Interviewer: The target is large ribosomal subunit protein bL21c: MLYAIIEASGKQLWIEPGFFYDLNRIEANPGDSIFFERVLLVKNNEEILVGNPCLSRVKVEATVLRHLRAKKVLVYKMKPKKGTRLKQGHRQDLTRIMINSIHINNKVVTK

The starting minibinder is: GELRFEEFFAENPAAFFSAVLHEMQEIVRSSEDPEESAYRLIERVSGENREFAEILKRIFADLLEAR

Here is the predicted structure of the unmutated complex.
């Protein structure tokens, strides 16, 4: 089994080649190739590499699919006190990416 | 103390995650009951964050299998 754990926007994400994931907005255009360099762990079949905290020789290649906005999230303050912090329909800007491959020592790792 | 340690890792999430993973590796390597020890660790570090806990459980299963 081939997967990695990356860090993006302060969160840890489980990623696998051939799947898509929604991340906080990335400043890139649909169709662009990007690399995630903050890789915390990679599993390649029976081998597991754990970073300290990152694996400097591992990169994850992805393609930007599109930008979207998450569903509206309602803050549970049914009767907030009058003030500057009002509950509003907050929607997180997201970028959907496809994970293409995991690279170790500049070589694509295959299943 | 403990609160300052927790605050430091809150400002450095990759370091926190890495520390948890290395502790899981040590549990796999040396614990008489690695599943019990890892479960307690995961509950402690994840709190109510179920998604984070599931990620850690999946990683632990793989670490245990690879030992």
């Amino acid at each position: 089994m081939l997967y990695a754990i990356i860090e993006a926007s302060g969160k840890q994400l489980w990623i696998e080649p051939g799947f898509f994931y929604d991340l906080n907005r990335i400043e890139a255009n649909p169709g662009d190739s990007i690399f995630f360099e903050r890789v915390l762990l990679v599993k390649n079949n029976e081998e597991i590499l754990v970073g300290n905290p990152c694996l400097s020789r591992v990169k994850v290649e992805a393609t930007v699919l599109r930008h979207l906005r998450a569903k509206k999230v309602l803050v549970y303050k049914m009767k907030p006190k009058k003030g500057t912090r009002l509950k509003q329909g907050h929607r997180q800007d997201l970028t959907r990416i496809m994970i293409n491959s995991i690279h170790i020592n500049n070589k694509v790792v295959t299943k | 103390g403990e609160l300052r340690f927790e605050e430091f890792f809150a400002e450095n999430p990759a370091a926190f995650f890495s520390a948890v993973l290395h502790e899981m590796q040590e549990i796999v390597r040396s614990s008489e009951d690695p599943e019990e020890s890892a479960y307690r660790l995961i509950e402690r570090v994840s709190g109510e964050n179920r998604e984070f806990a599931e990620i850690l459980k999946r990683i632990f299963a793989d670490l245990l299998e690879a030992r």

Designer: All the structures and binding effects here come from computation rather than measurement.

Interviewer: Is the H22F variant a stronger or weaker binder than the starting design?

Designer: Weaker, by prediction. In the binder's second helix, H22 rests against target V50 and hydrogen-bonds to the backbone of G51. Phenylalanine cannot make that bond and keeps no lasting contact, so a ring alone seems insufficient. The starting design remains our baseline.

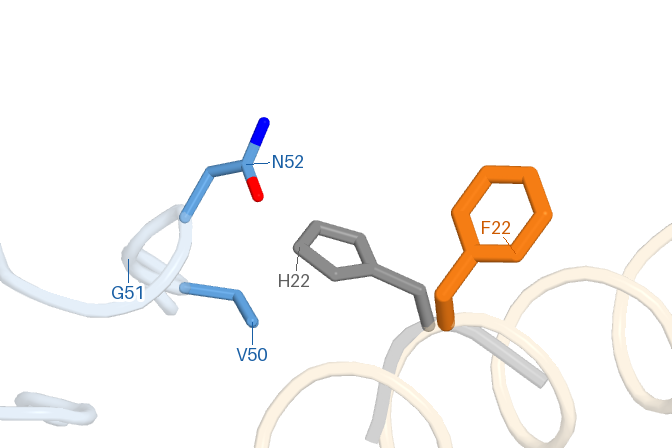
H22F near target V50, G51 and N52, with the old side chain gray, the new one orange and target residues blue. Each close-up shows one of several predicted models, with close polar atoms joined by dashes; a bond that most other predictions lack is treated as absent in the text.

Interviewer: What would you anticipate from S18E?

Designer: A large predicted decline. S18, a turn earlier, hydrogen-bonds to the target's G51 backbone and lies against P53. With glutamate, the complex cannot be modelled reliably. A long, charged side chain probably fits poorly so close to this loop.

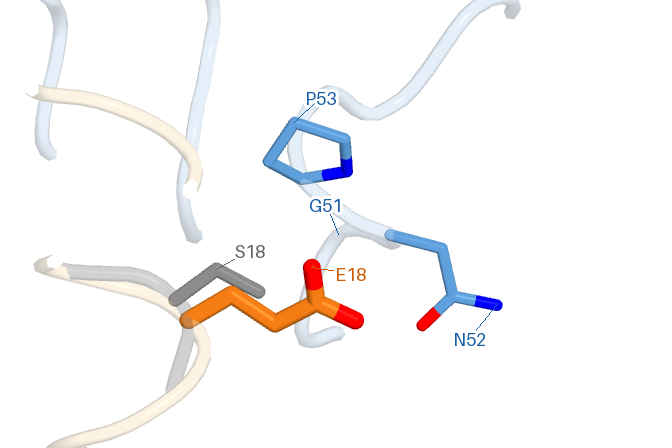
S18E beside target G51, N52 and P53.

Interviewer: Would D62M be a gain or a loss?

Designer: A large computed loss. D62, in the binder's fourth helix, nestles against target Y3 and K43, hydrogen-bonding to the tyrosine and forming a salt bridge with the lysine. Methionine lacks the carboxylate for those bonds, which may be why no dependable binding arrangement emerges.

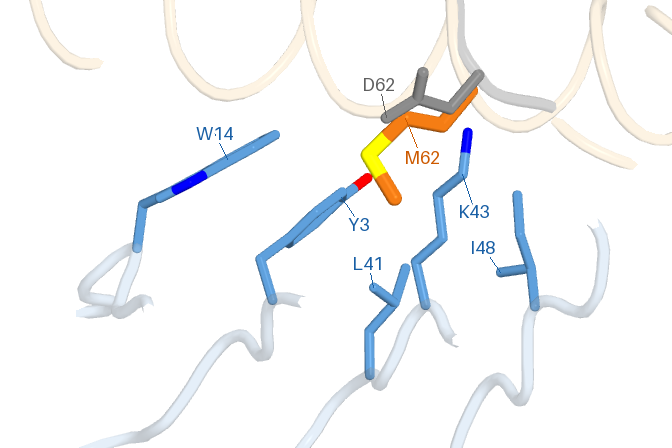
D62M laid onto the earlier design's pose, with target Y3, W14, L41, K43 and I48.

Interviewer: Does H22E make a stronger or weaker binder?

Designer: A weaker one, in the model. Glutamate holds neither of histidine's contacts with target V50 and G51. Binder Q25 also leaves V50, though binder F52 settles against target Q12. Like phenylalanine, glutamate apparently cannot match histidine's combination of a flat ring and a hydrogen-bond donor.

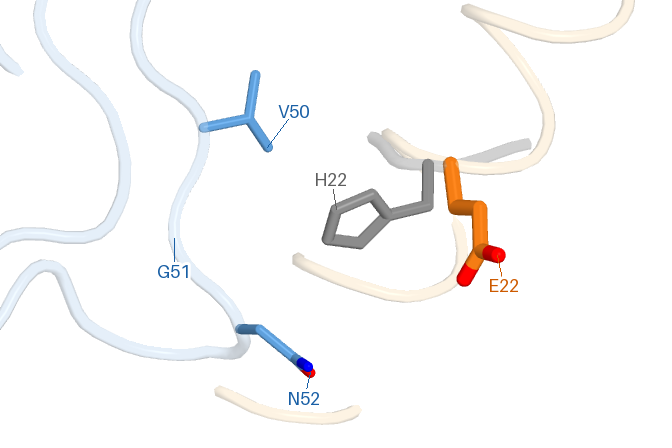
H22E near target V50, G51 and N52.

Interviewer: What do you expect of I59S?

Designer: A steep predicted decline. I59, in the fourth helix, sits against I5 and L41 on the target's strands. Small, polar serine would leave that hydrophobic patch poorly covered, and the variant's placement becomes uncertain.

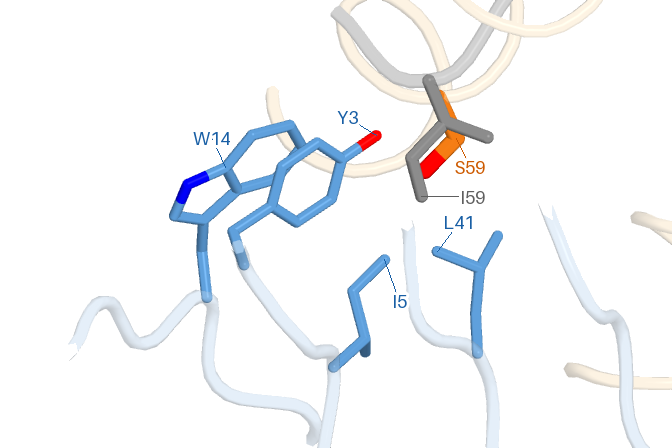
I59S with target Y3, I5, W14 and L41.

Interviewer: Is L21K a gain or a loss?

Designer: A heavy loss, as computed. From the second helix, L21 meets target L41 and V50. Lysine would bring a charge among these nonpolar side chains, a likely reason the prediction finds no convincing way to dock it.

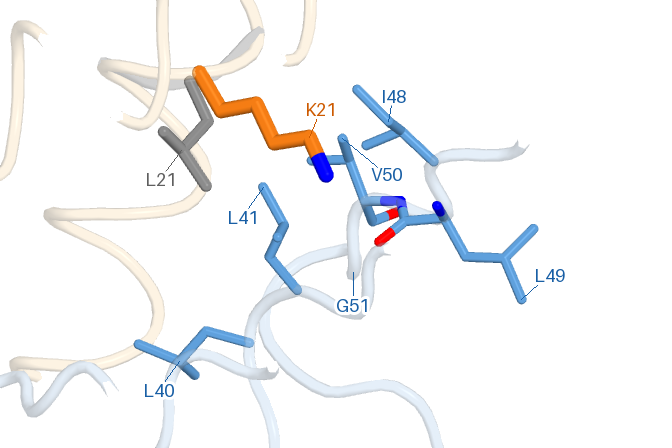
L21K laid onto the earlier design's pose, with target L40, L41 and I48 through G51.

Interviewer: Is F52M stronger or weaker than the baseline?

Designer: Stronger, by prediction. This fourth-helix position only grazes target Q12, with either side chain. Methionine is more flexible, but the contacts don't explain the improvement. The F52M variant becomes the baseline.

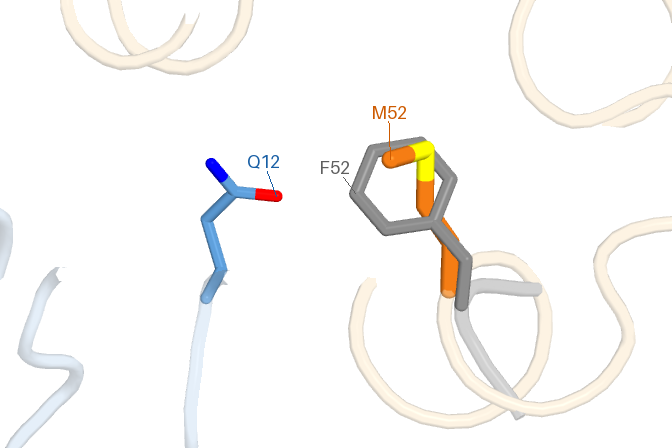
F52M beside target Q12.

Interviewer: With M52 in place, what would you anticipate from L21K?

Designer: Again a large predicted decline. Leucine's contacts with target L41 and V50 give way to an unreliable model, so M52 does not appear to offset the cost of burying a charge.

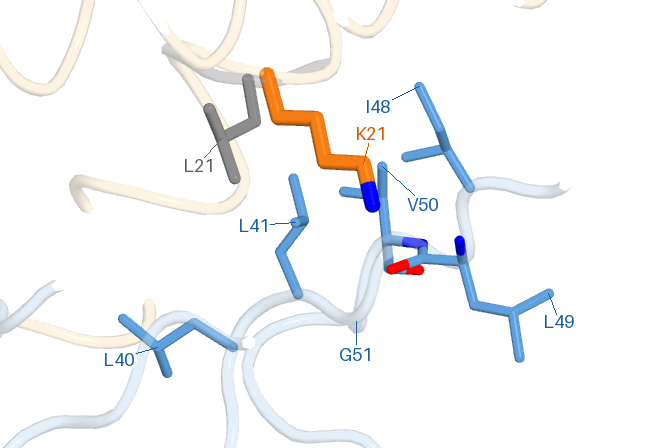
L21K in the M52 binder, laid onto the earlier design's pose, with target L40, L41 and I48 through G51.

Interviewer: Would A66S be a gain or a loss?

Designer: Neither, the prediction says. Near the end of the fourth helix, alanine and serine both just brush target E46 and I48. An added hydroxyl seems to matter little at this fringe, and the baseline keeps alanine.

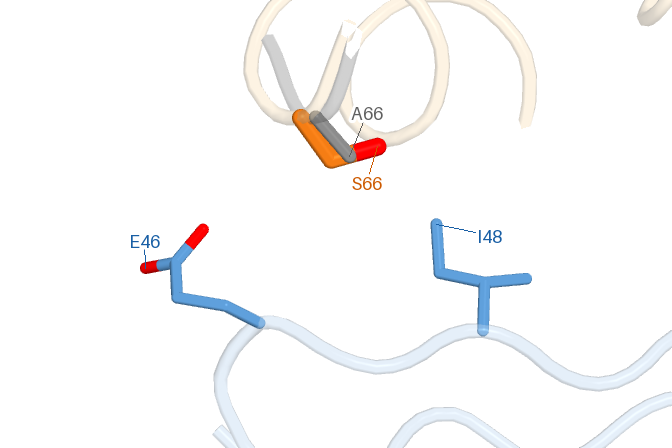
A66S near target E46 and I48.

Interviewer: Does L63W bind more strongly or more weakly?

Designer: More strongly, as modelled. L63, in the fourth helix, leans only on target I48. Tryptophan keeps that contact, spreads across L41, K43 and V50, and hydrogen-bonds to Y3. Its broad ring and polar NH plausibly suit this mostly hydrophobic surface.

Elsewhere, binder E51 gains a salt bridge with target K11, binder I55 meets target Q12, and binder I59 reaches target W14, while binder Q25 loses target V50. W63 joins M52 in the baseline.

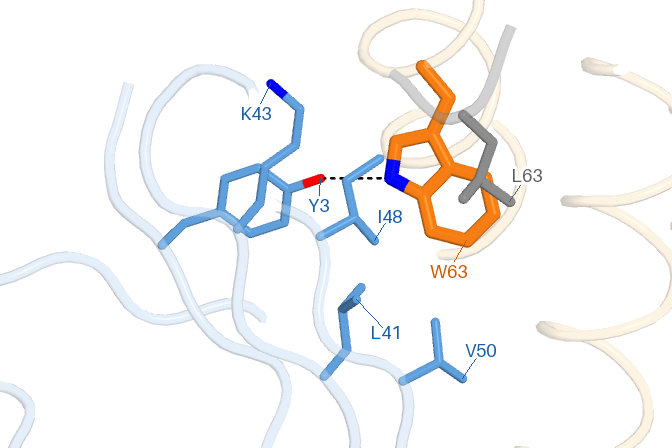
L63W with target Y3, L41, K43, I48 and V50.

Interviewer: What outcome would you expect for R58Q?

Designer: A sharp computed decline. R58, in the fourth helix, lies against target W14 and forms a salt bridge with E16. Neutral glutamine keeps the W14 contact but loses the bridge, suggesting that the positive charge matters.

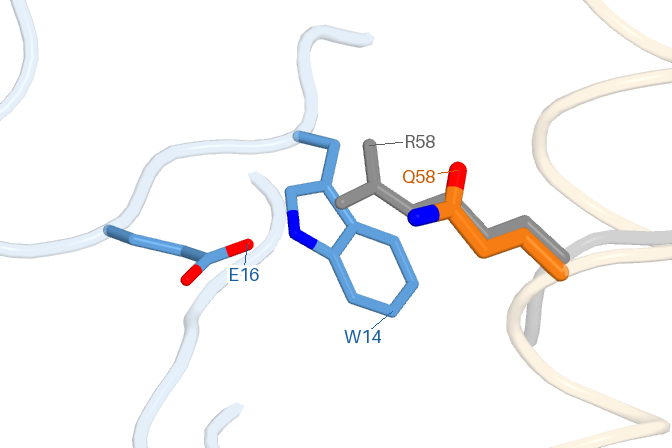
R58Q beside target W14 and E16.

Interviewer: Is S18D a gain or a loss?

Designer: A large predicted loss. Where serine engages target G51 and P53, aspartate yields no trustworthy complex. It is shorter than glutamate yet also fares badly, which points to negative charge being unwelcome by this loop.

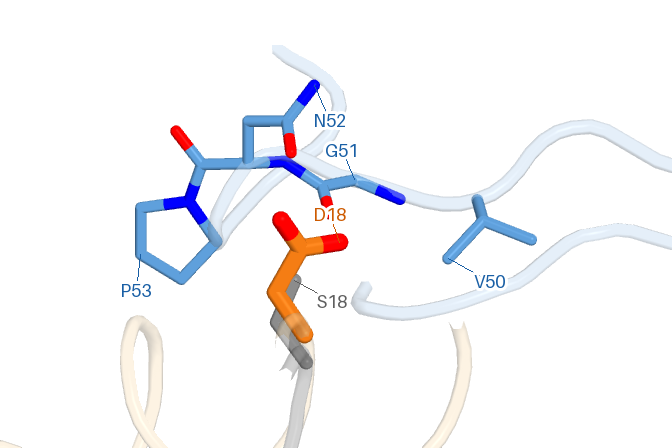
S18D laid onto the earlier design's pose, with target V50, G51, N52 and P53.

Interviewer: Is W63I stronger or weaker than the baseline?

Designer: Far weaker, by prediction. Isoleucine gives up tryptophan's hydrogen bond to target Y3 and its broad coverage, merely skimming I48. The binder shifts: its Q25 regains target V50, but its E51 and R58 lose their salt bridges and its I55 leaves target Q12. As with leucine, a smaller hydrophobic side chain seems unable to span this surface.

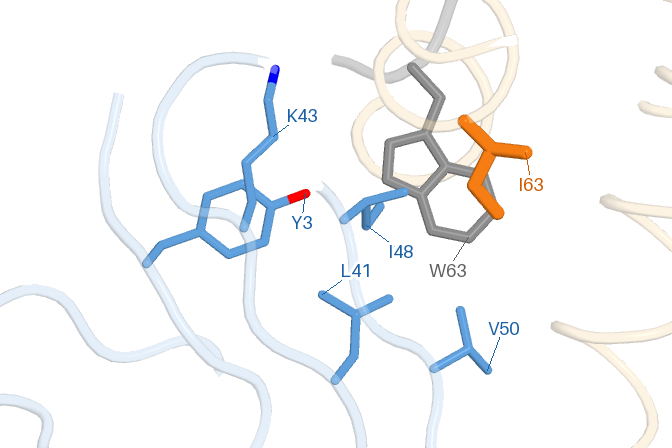
W63I with target Y3, L41, K43, I48 and V50.

Interviewer: What would you anticipate from S18T?

Designer: A predicted improvement. Serine's hydrogen bond to the target's G51 backbone goes, but threonine fits against G51, keeps P53 and reaches L40. It stays small and neutral, unlike the acidic replacements, and its extra methyl probably makes a snugger fit. T18 enters the baseline.

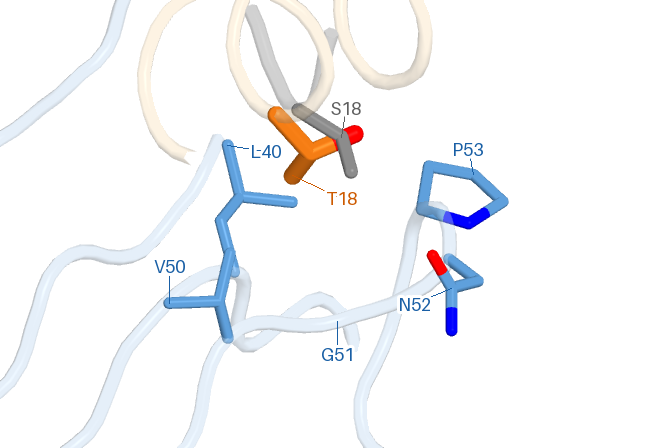
S18T with target L40, V50, G51, N52 and P53.

Interviewer: Would E23D be a gain or a loss?

Designer: Neither, as computed. This second-helix position has no persistent target contact before or after, and the replacement preserves its charge. The baseline keeps glutamate.

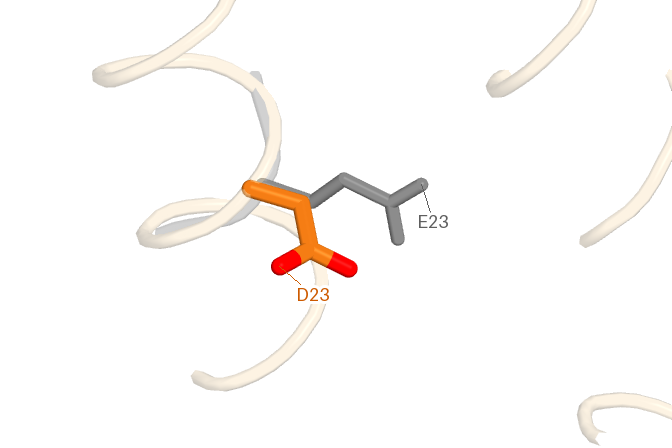
E23D, with no target residue close enough to draw.

Interviewer: Does L21F give a stronger or weaker binder?

Designer: Weaker, in the prediction. Phenylalanine retains leucine's contacts with target L41 and V50 and adds I5, while binder A14 picks up target L40. But binder F17 loses target I5 and L40, and binder H22 loses a hydrogen bond to target N52. The ring is suitably nonpolar, unlike lysine, but seems to crowd its neighbors. Leucine stays.

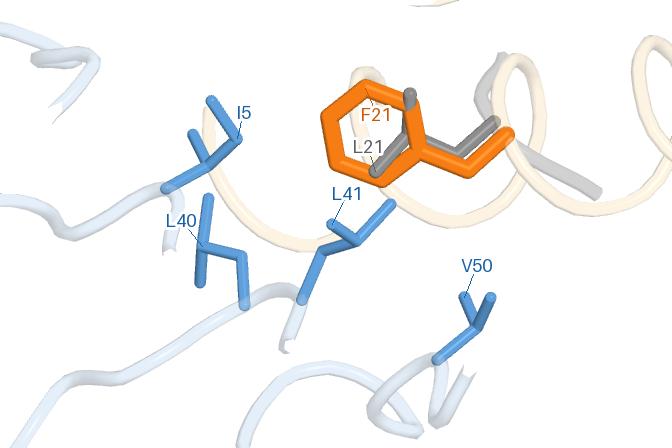
L21F with target I5, L40, L41 and V50.

Interviewer: Which design comes out best overall?

Designer: The one carrying F52M, L63W and S18T. It is predicted to bind far better than the start, with a confidently modelled interface: GELRFEEFFAENPAAFFTAVLHEMQEIVRSSEDPEESAYRLIERVSGENREMAEILKRIFADWLEAR

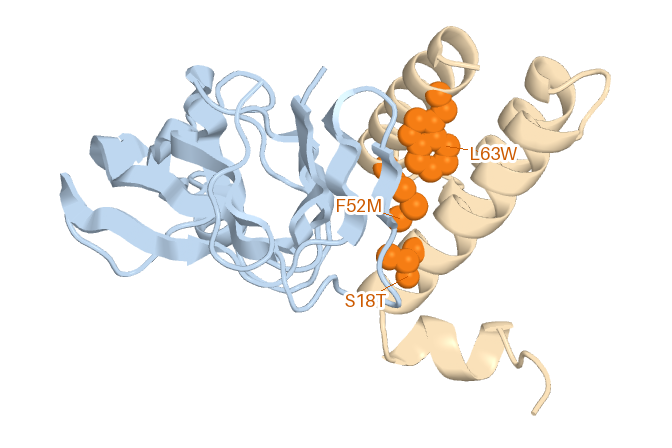
The whole final complex, with the target pale blue, the binder pale orange and side chains that differ from the start as orange spheres.

Interviewer: What does this target want from a binder?

Designer: The predictions favor well-fitted hydrophobic side chains over the target's strands. Binder L21 and I59 cover target L41 and its neighbors, while binder F17, never varied here, lies against target I5, Q12 and L40. Binder position 63 does best with tryptophan, spanning target L41, K43, I48 and V50 and bonding to Y3.

Around that core, they favor matched polar partners: binder R58 for target E16, and binder D62 for target Y3 and K43. Along the target's G51 to P53 loop, they prefer small, neutral threonine at binder position 18 and hydrogen-bonding histidine at 22. Methionine is favored at binder position 52 for unclear reasons, while 23 and 66 tolerate the conservative replacements tried.

In the binder, they argue against acids at 18, lysine or a bulky ring at 21, phenylalanine or glutamate at 22, a small polar residue at 59, shrinking 63, and removing the charge at 58 or 62.